# Designing a minibinder against a putative Se/S carrier protein-like domain

The target was the putative Se/S carrier protein-like domain-containing protein from a Clostridiales bacterium.

Target sequence: MNDYIIAVFSLRTSTMQFNSALNRGGVKSLVIETPKAASASCGISVRFDIKNLERAKDILKQSGIKNFVRFYRVSFMYNQTRLTPVN

Starting binder: MVRIKFEPATVESFPGRPAIKIYLLELPGLIIYIVEIPEEDRFNGSKYLAEIVDEEEDETTYVYFRSLESAVRFAIDYLLEKREEKRRRAQ

In silico complex, binder last:
Amino acid sequence: MNDYIIAVFSLRTSTMQFNSALNRGGVKSLVIETPKAASASCGISVRFDIKNLERAKDILKQSGIKNFVRFYRVSFMYNQTRLTPVN
Amino acid sequence: MVRIKFEPATVESFPGRPAIKIYLLELPGLIIYIVEIPEEDRFNGSKYLAEIVDEEEDETTYVYFRSLESAVRFAIDYLLEKREEKRRRAQ
């Protein structure tokens, strides 16, 4: 299993907007159901590859999209999903 | 009046499979289709795809869910969220 990043927003609309912004900016991304461990979420999140984290941060900043909560690294260890906040 | 409609449908993503079309009569330009993902196309336990067609934004978005219940709950909640946004802007 490969680790990935999710971007969490408090609104579904903001989540959709960021997914669109990432793809237009050349960062391949998907919208997925948020892992249960994440708090302050609308139930969906934007998933993308860890190597694109800095590019995704730049796109977020340039986009002006509101209601951003945080990025998490999603890890799979010992049959468990773990979320680690990332800056 | 708030009336959410559920209708049988198909989608281009998986044209040979039945889908559920979900929409609000109040928001005819926003339609969500839910379809079960073929076993060979699944990843990370995602079994259902919601295809969100938004004519106002000229966009189609795909959201992946692990269960039908989660996909349907999302569709209802998202439609109501969008309805509330439009009501606030009209005030």

All structures and binding changes here were predicted by computer, not measured.

## The binder's strands and helix

Round 1 made V53P in the binder's fourth strand, and predicted affinity decreased. Neither side chain held a steady target contact, but binder E59 lost its links to target S20 and R24, and binder V63 left target M16. Proline lacks a backbone NH and may have distorted the sheet.

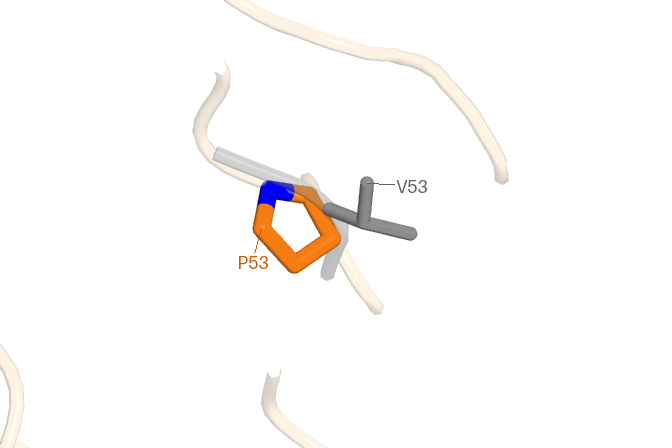
V53P, with no target residue near enough to draw; close-ups show old side chains in gray, new ones in orange and target residues in blue. The close-ups each come from a single predicted structure, whose polar contacts are dashed; the discussion ignores those that don't recur across predictions.

Round 2 combined F43Y, F65Q and E81Q, and the modelled interaction got weaker. The binder docked differently: position 43 moved from target L30 to Y4, P35 and T81, and position 65 from target E33 and I44 to Q80. Binder E81 had formed a salt bridge with target R12 and hydrogen bonds to T13 and the backbone of both, whereas neutral Q81 made no lasting contact.

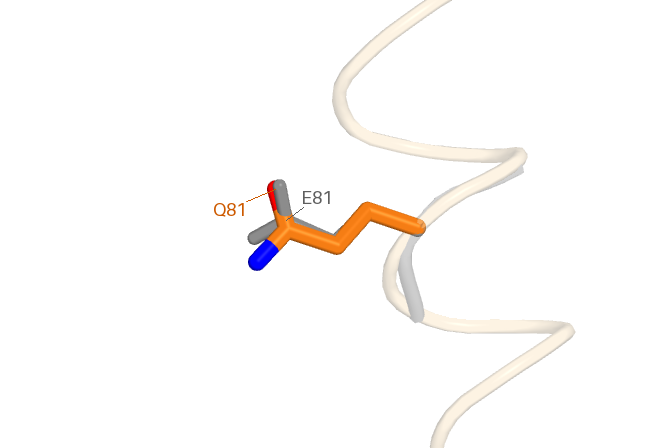
E81Q, with the old binder laid onto the new pose and no target residue within drawing range.

In round 3, T61F, S70R and E81Y together were predicted to impair binding severely. Binder F61 still lay against target M16, and R70 replaced a hydrogen bond to target E33 with a salt bridge. However, Y81 only grazed target L11 and T13, and binder I52 lost M16. Losing the glutamate's polar network was a plausible cause, though it was not tested alone.

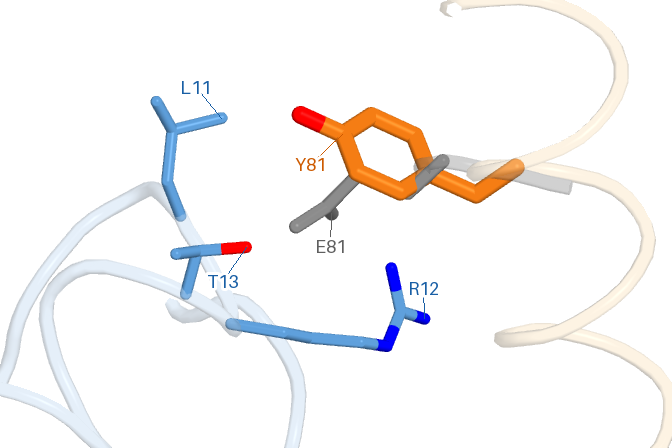
E81Y beside target L11, R12 and T13.

Round 4, with I52F, E81S and E85D, was predicted to be highly damaging. No reliable pose emerged, so the new contacts could not be read. Serine was probably too short to replace E81 at target R12 and T13, but the larger residue at 52, by target M16, could also have contributed.

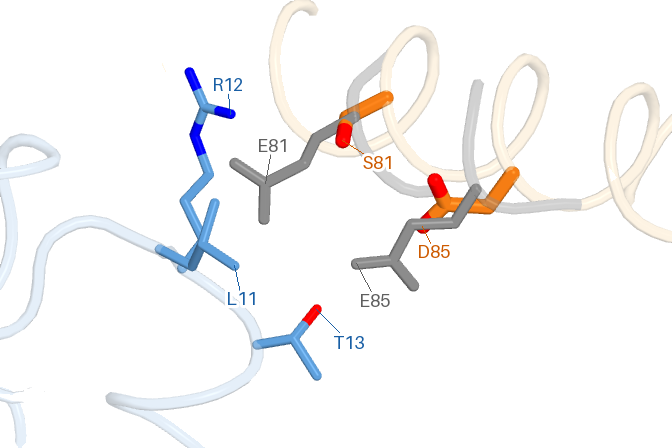
E81S and E85D with target L11, R12 and T13.

E85H alone, in round 5, lowered predicted affinity. Binder E85 had only brushed target T13, and histidine made no steady contact. So small a contact change did little to explain the result.

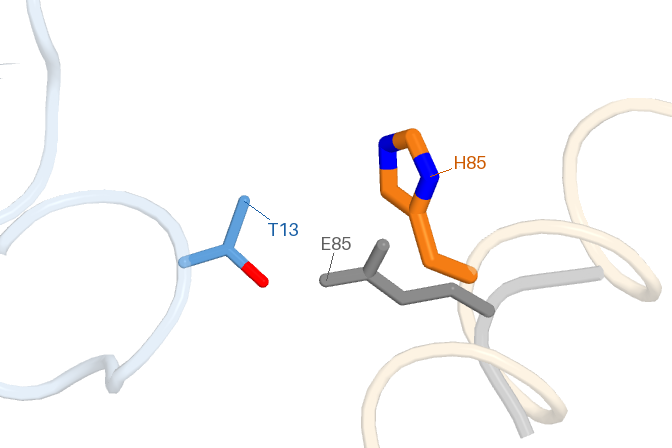
E85H near target T13.

Round 6 tried D77V, which was predicted to be deleterious. Valine still rested against target R12 but could not keep the aspartate's salt bridge, suggesting that the charge mattered. Binder E59 also lost target S20 and R24, and V63 lost target I44.

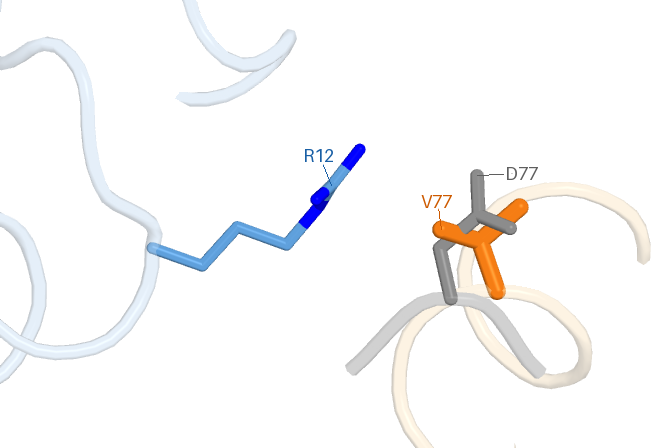
D77V next to target R12.

## Around target I44, V31 and M16

With F65Y in round 7, the modelled interaction got much weaker. Binder F65 had packed against target E33 and I44, and the tyrosine variant could not be placed confidently. The added hydroxyl may have lacked room or a partner, since burying an unpaired polar group is costly.

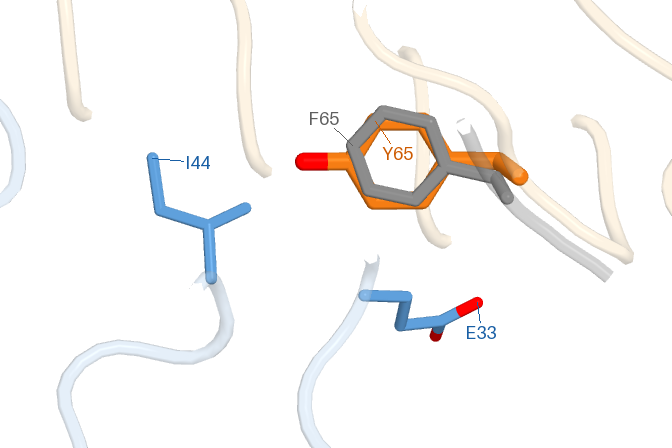
F65Y with target E33 and I44.

Round 8 made F74Y, and predicted affinity fell sharply. The phenylalanine on the binder's helix had sat against target R12, M16 and I44; with tyrosine, the docking was uncertain. This largely greasy patch seemed poorly suited to a hydroxyl.

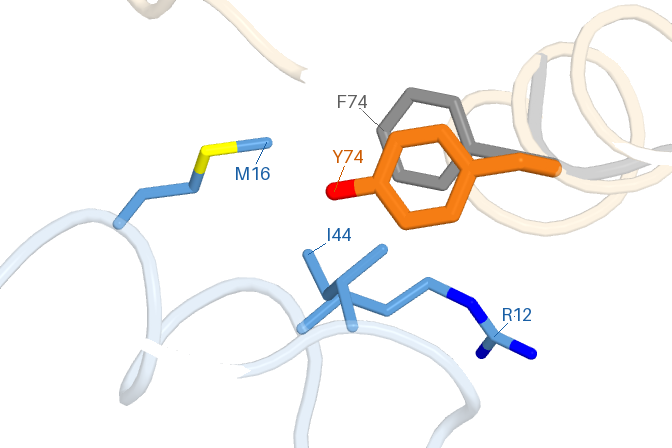
F74Y laid onto the earlier pose, with target R12, M16 and I44.

Y62I, in round 9, was predicted to improve binding. Both residues had only marginal contact with target V31, while binder R66 gained packing against target E33. The benefit may have been indirect, as β-branched isoleucine suits a strand. This variant became the working design.

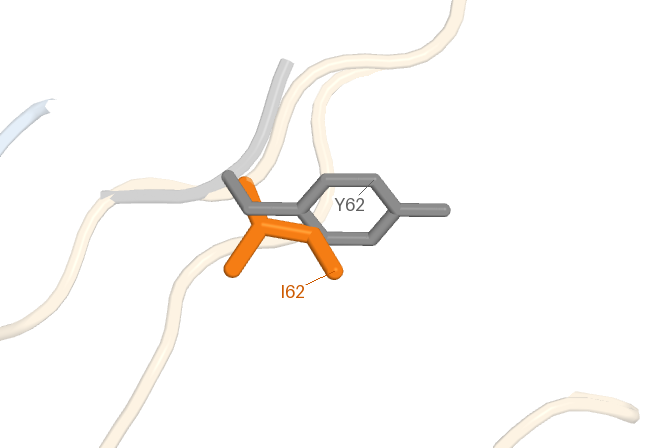
Y62I, with no target residue close enough to show.

Round 10 introduced Y78F, and the modelled interaction weakened. Binder Y78 had touched target R12, T13 and M16, and phenylalanine kept all but T13. The hydroxyl apparently extended the ring's reach to that polar residue.

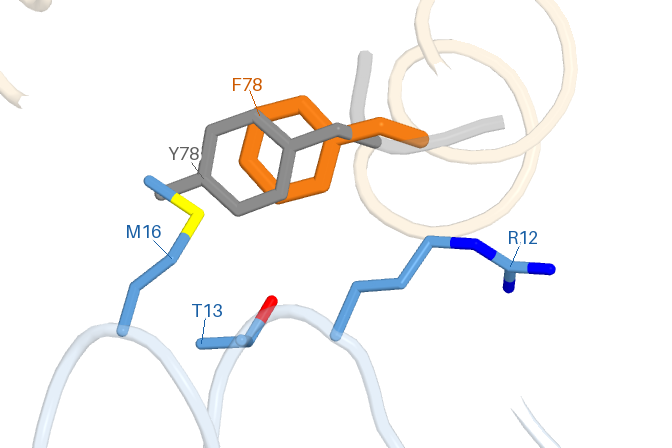
Y78F against target R12, T13 and M16.

Round 11 brought together E59N, D77E and E85K, and was predicted to be strongly deleterious. Binder N59 lost the hydrogen bond to target S20 and the salt bridge to R24. E77 kept its salt bridge to target R12 without the packing, and K85 lost faint contacts with target T13 and Q17. Binder R66 also lost its salt bridge to target E33, and Y78 came off R12. Extra packing by binder F43 and Y64 did not compensate.

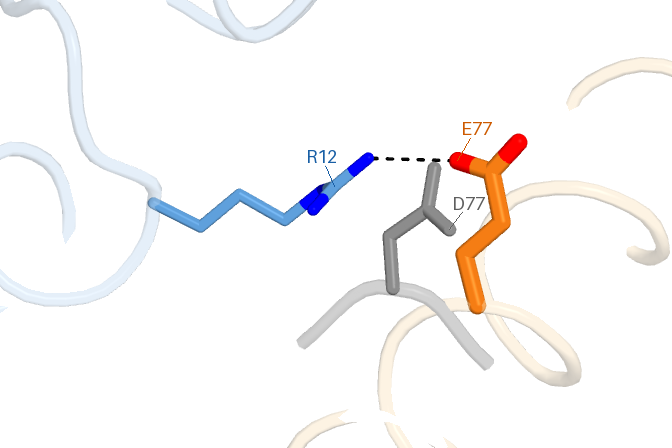
D77E beside target R12.

In round 12, I4V was predicted to be neutral. Neither residue, in the binder's first strand, engaged the target steadily, which fitted the result. The substitution was not kept.

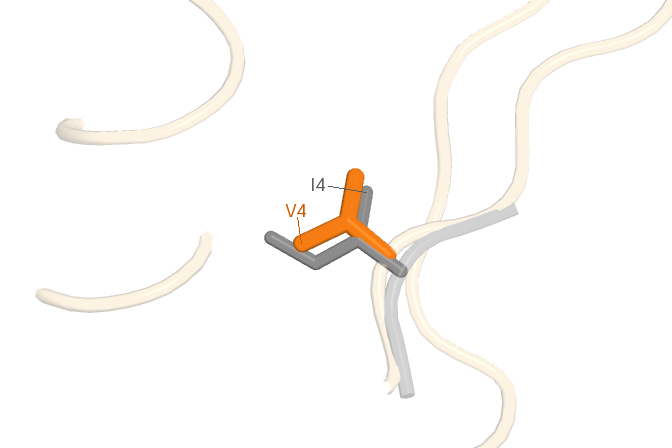
I4V, too far from the target for any of its residues to be drawn.

## The binder's fifth strand and its surroundings

Round 13 tested F65L, and predicted affinity increased. Binder L65 kept the packing on target E33, though no longer firmly on I44. The contacts alone did not explain the gain, but together with the tyrosine result it suggested a tight space that preferred a smaller nonpolar residue. L65 joined the working design.

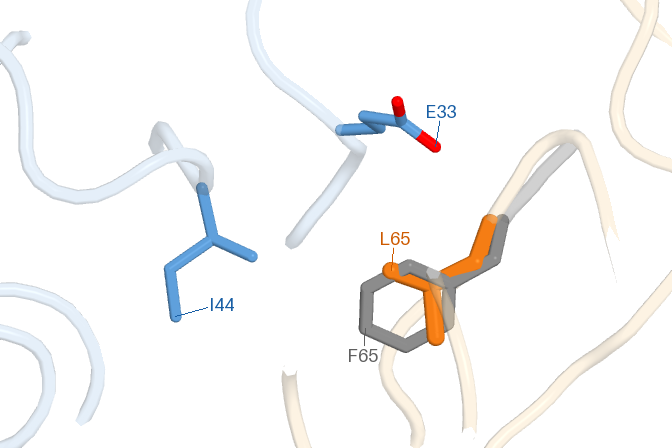
F65L with target E33 and I44.

The combination of F43Q, T61E and I62L in round 14 was predicted to be advantageous. Binder Q43 gave up the packing on target L30, E61 stayed on target M16, and L62 lightly touched M16 as well as V31. Binder N44 switched its hydrogen bond from target Y4 to R47, and E59 lost its bond to target S20. This round could not apportion the credit, and all three substitutions were carried forward.

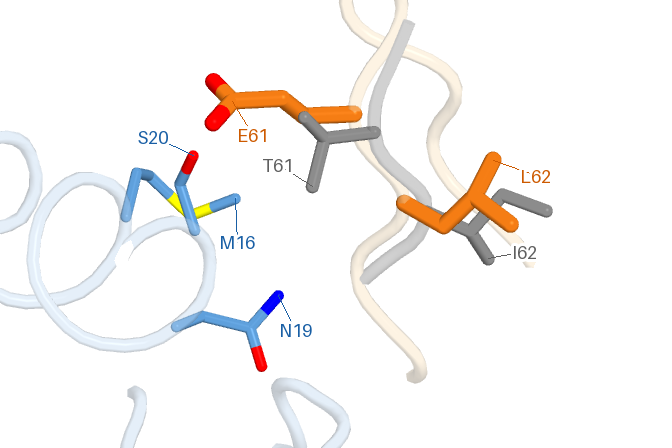
T61E and I62L near target M16, N19 and S20.

Round 15 made L65Y, which was predicted to impair binding heavily. Leucine had been in only light contact with target E33 and I44 in the working design, and tyrosine again left no dependable pose. That supported the idea of limited room here.

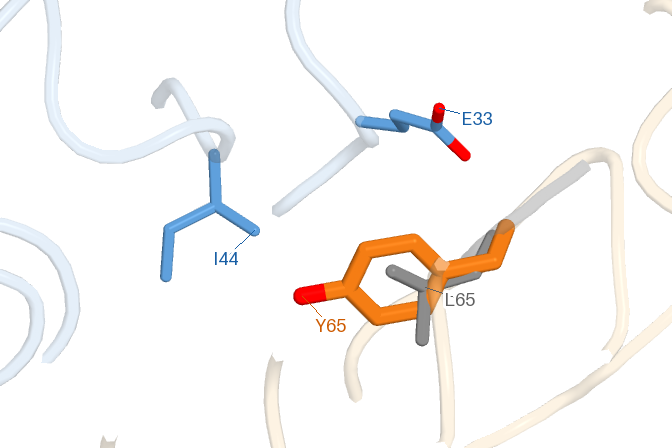
L65Y laid onto the earlier pose, with target E33 and I44.

In round 16, I52V, Y64F and E81M made the modelled interaction far weaker. Binder Y64 had packed on target L30 and I32 and paired its backbone with V31 and E33, joining the two proteins strand to strand. In a changed pose, F64 instead paired with target T81 and packed on P35, T81 and L83. Binder V52 lost target M16, and M81 kept none of the glutamate's contacts. Any of the three could have driven the shift.

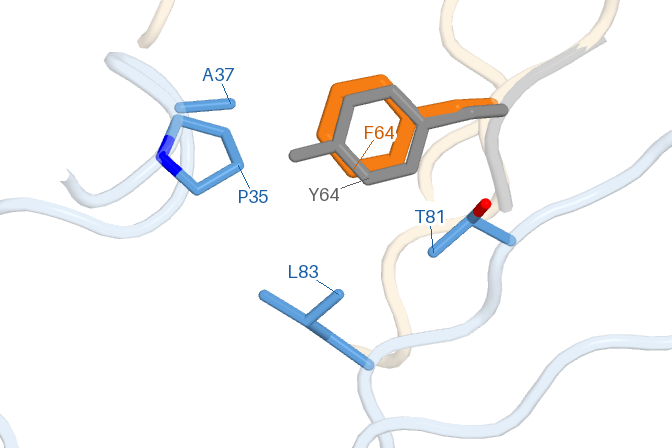
Y64F, with the old binder laid onto the new pose, near target P35, A37, T81 and L83.

Round 17 reversed an earlier substitution with E61T, and predicted affinity decreased. Both residues packed on target M16, and threonine even restored binder E59's hydrogen bond to target S20 and L65's packing on target E33. Glutamate was thus favored at 61 in its own right, for reasons the contacts did not reveal.

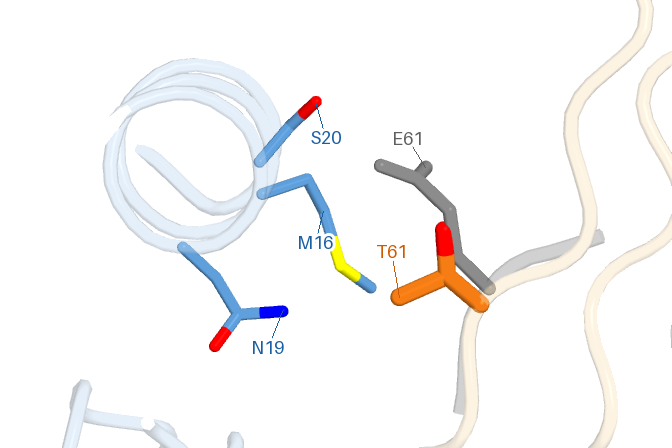
E61T near target M16, N19 and S20.

Round 18 grouped E61D, S70T and Y78H, and was predicted to be very damaging. Binder D61 stayed on target M16, and T70 kept the hydrogen bond to target E33 while adding packing. H78, like phenylalanine before it, missed target T13. Binder E81 also lost its packing on T13, and N44 its bond to target R47. A looser hold on T13 may have been part of the cost.

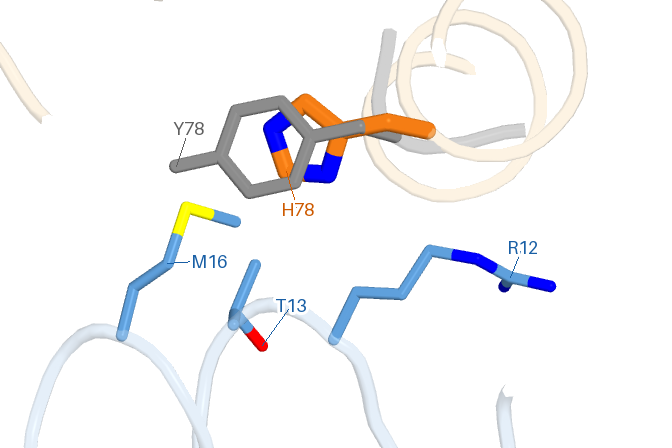
Y78H with target R12, T13 and M16.

With Y64W, L65Y and E85Q in round 19, predicted affinity dropped steeply. The binder changed pose: W64 abandoned the pairing with target V31 and E33 for T81, also packing on P35 and L83. Binder Y65 lay on target Q80, and Q85 lost the slight contact with target T13. L65Y had been harmful alone, so the effect of tryptophan remained unclear.

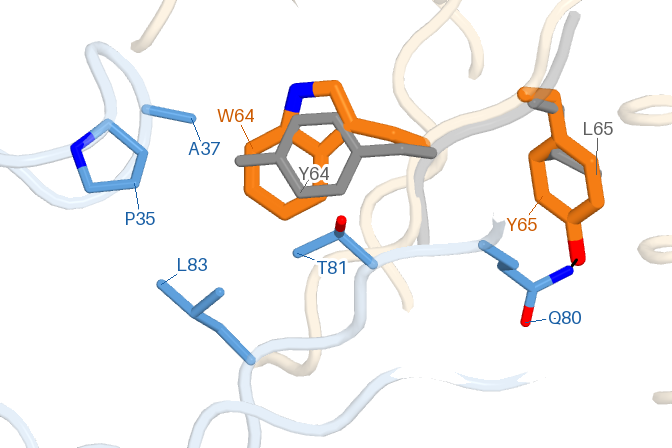
Y64W and L65Y, with the old binder laid onto the new pose, near target P35, A37, Q80, T81 and L83.

## The whole interface

The best design came from round 14 and carried F43Q, T61E, Y62L and F65L relative to the start. Its predicted binding was far stronger, and its interface was modelled with confidence.

Final binder: MVRIKFEPATVESFPGRPAIKIYLLELPGLIIYIVEIPEEDRQNGSKYLAEIVDEEEDETELVYLRSLESAVRFAIDYLLEKREEKRRRAQ

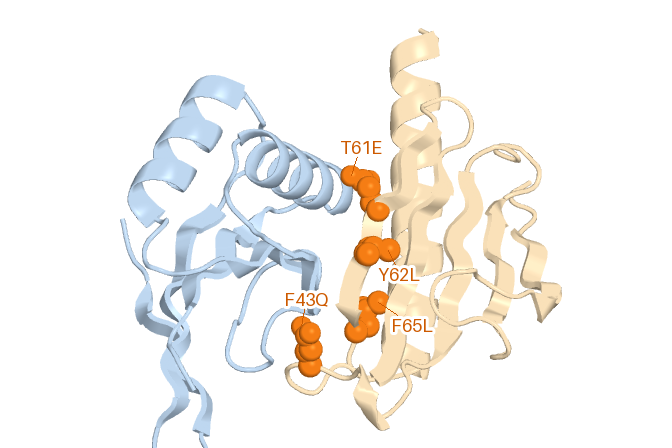
The final complex, with the target in pale blue, the binder in pale orange and side chains that differ from the start as orange spheres.

The predictions favored a binder that paired with the target's strand while covering its neighboring helix. Binder Y64 supplied the backbone pairing with target V31 and E33, and its ring covered L30 and I32. Binder R66 and S70 held target E33 through a salt bridge and hydrogen bonds, and N44 bonded to target R47.

At target R12 and T13, the predictions favored acidic partners, binder D77 and E81, although E81 was only ever replaced alongside other substitutions. Binder Y78 was preferred with its hydroxyl, and K82 also packed on T13. Around target M16 and I44, the favored surface was largely nonpolar, made of binder I52, V63 and F74, with glutamate preferred over threonine at 61 and leucine over phenylalanine at 65.

The predictions argued against tyrosine at binder positions 65 and 74, proline at 53, histidine at 85, and giving up the acids that faced target R12.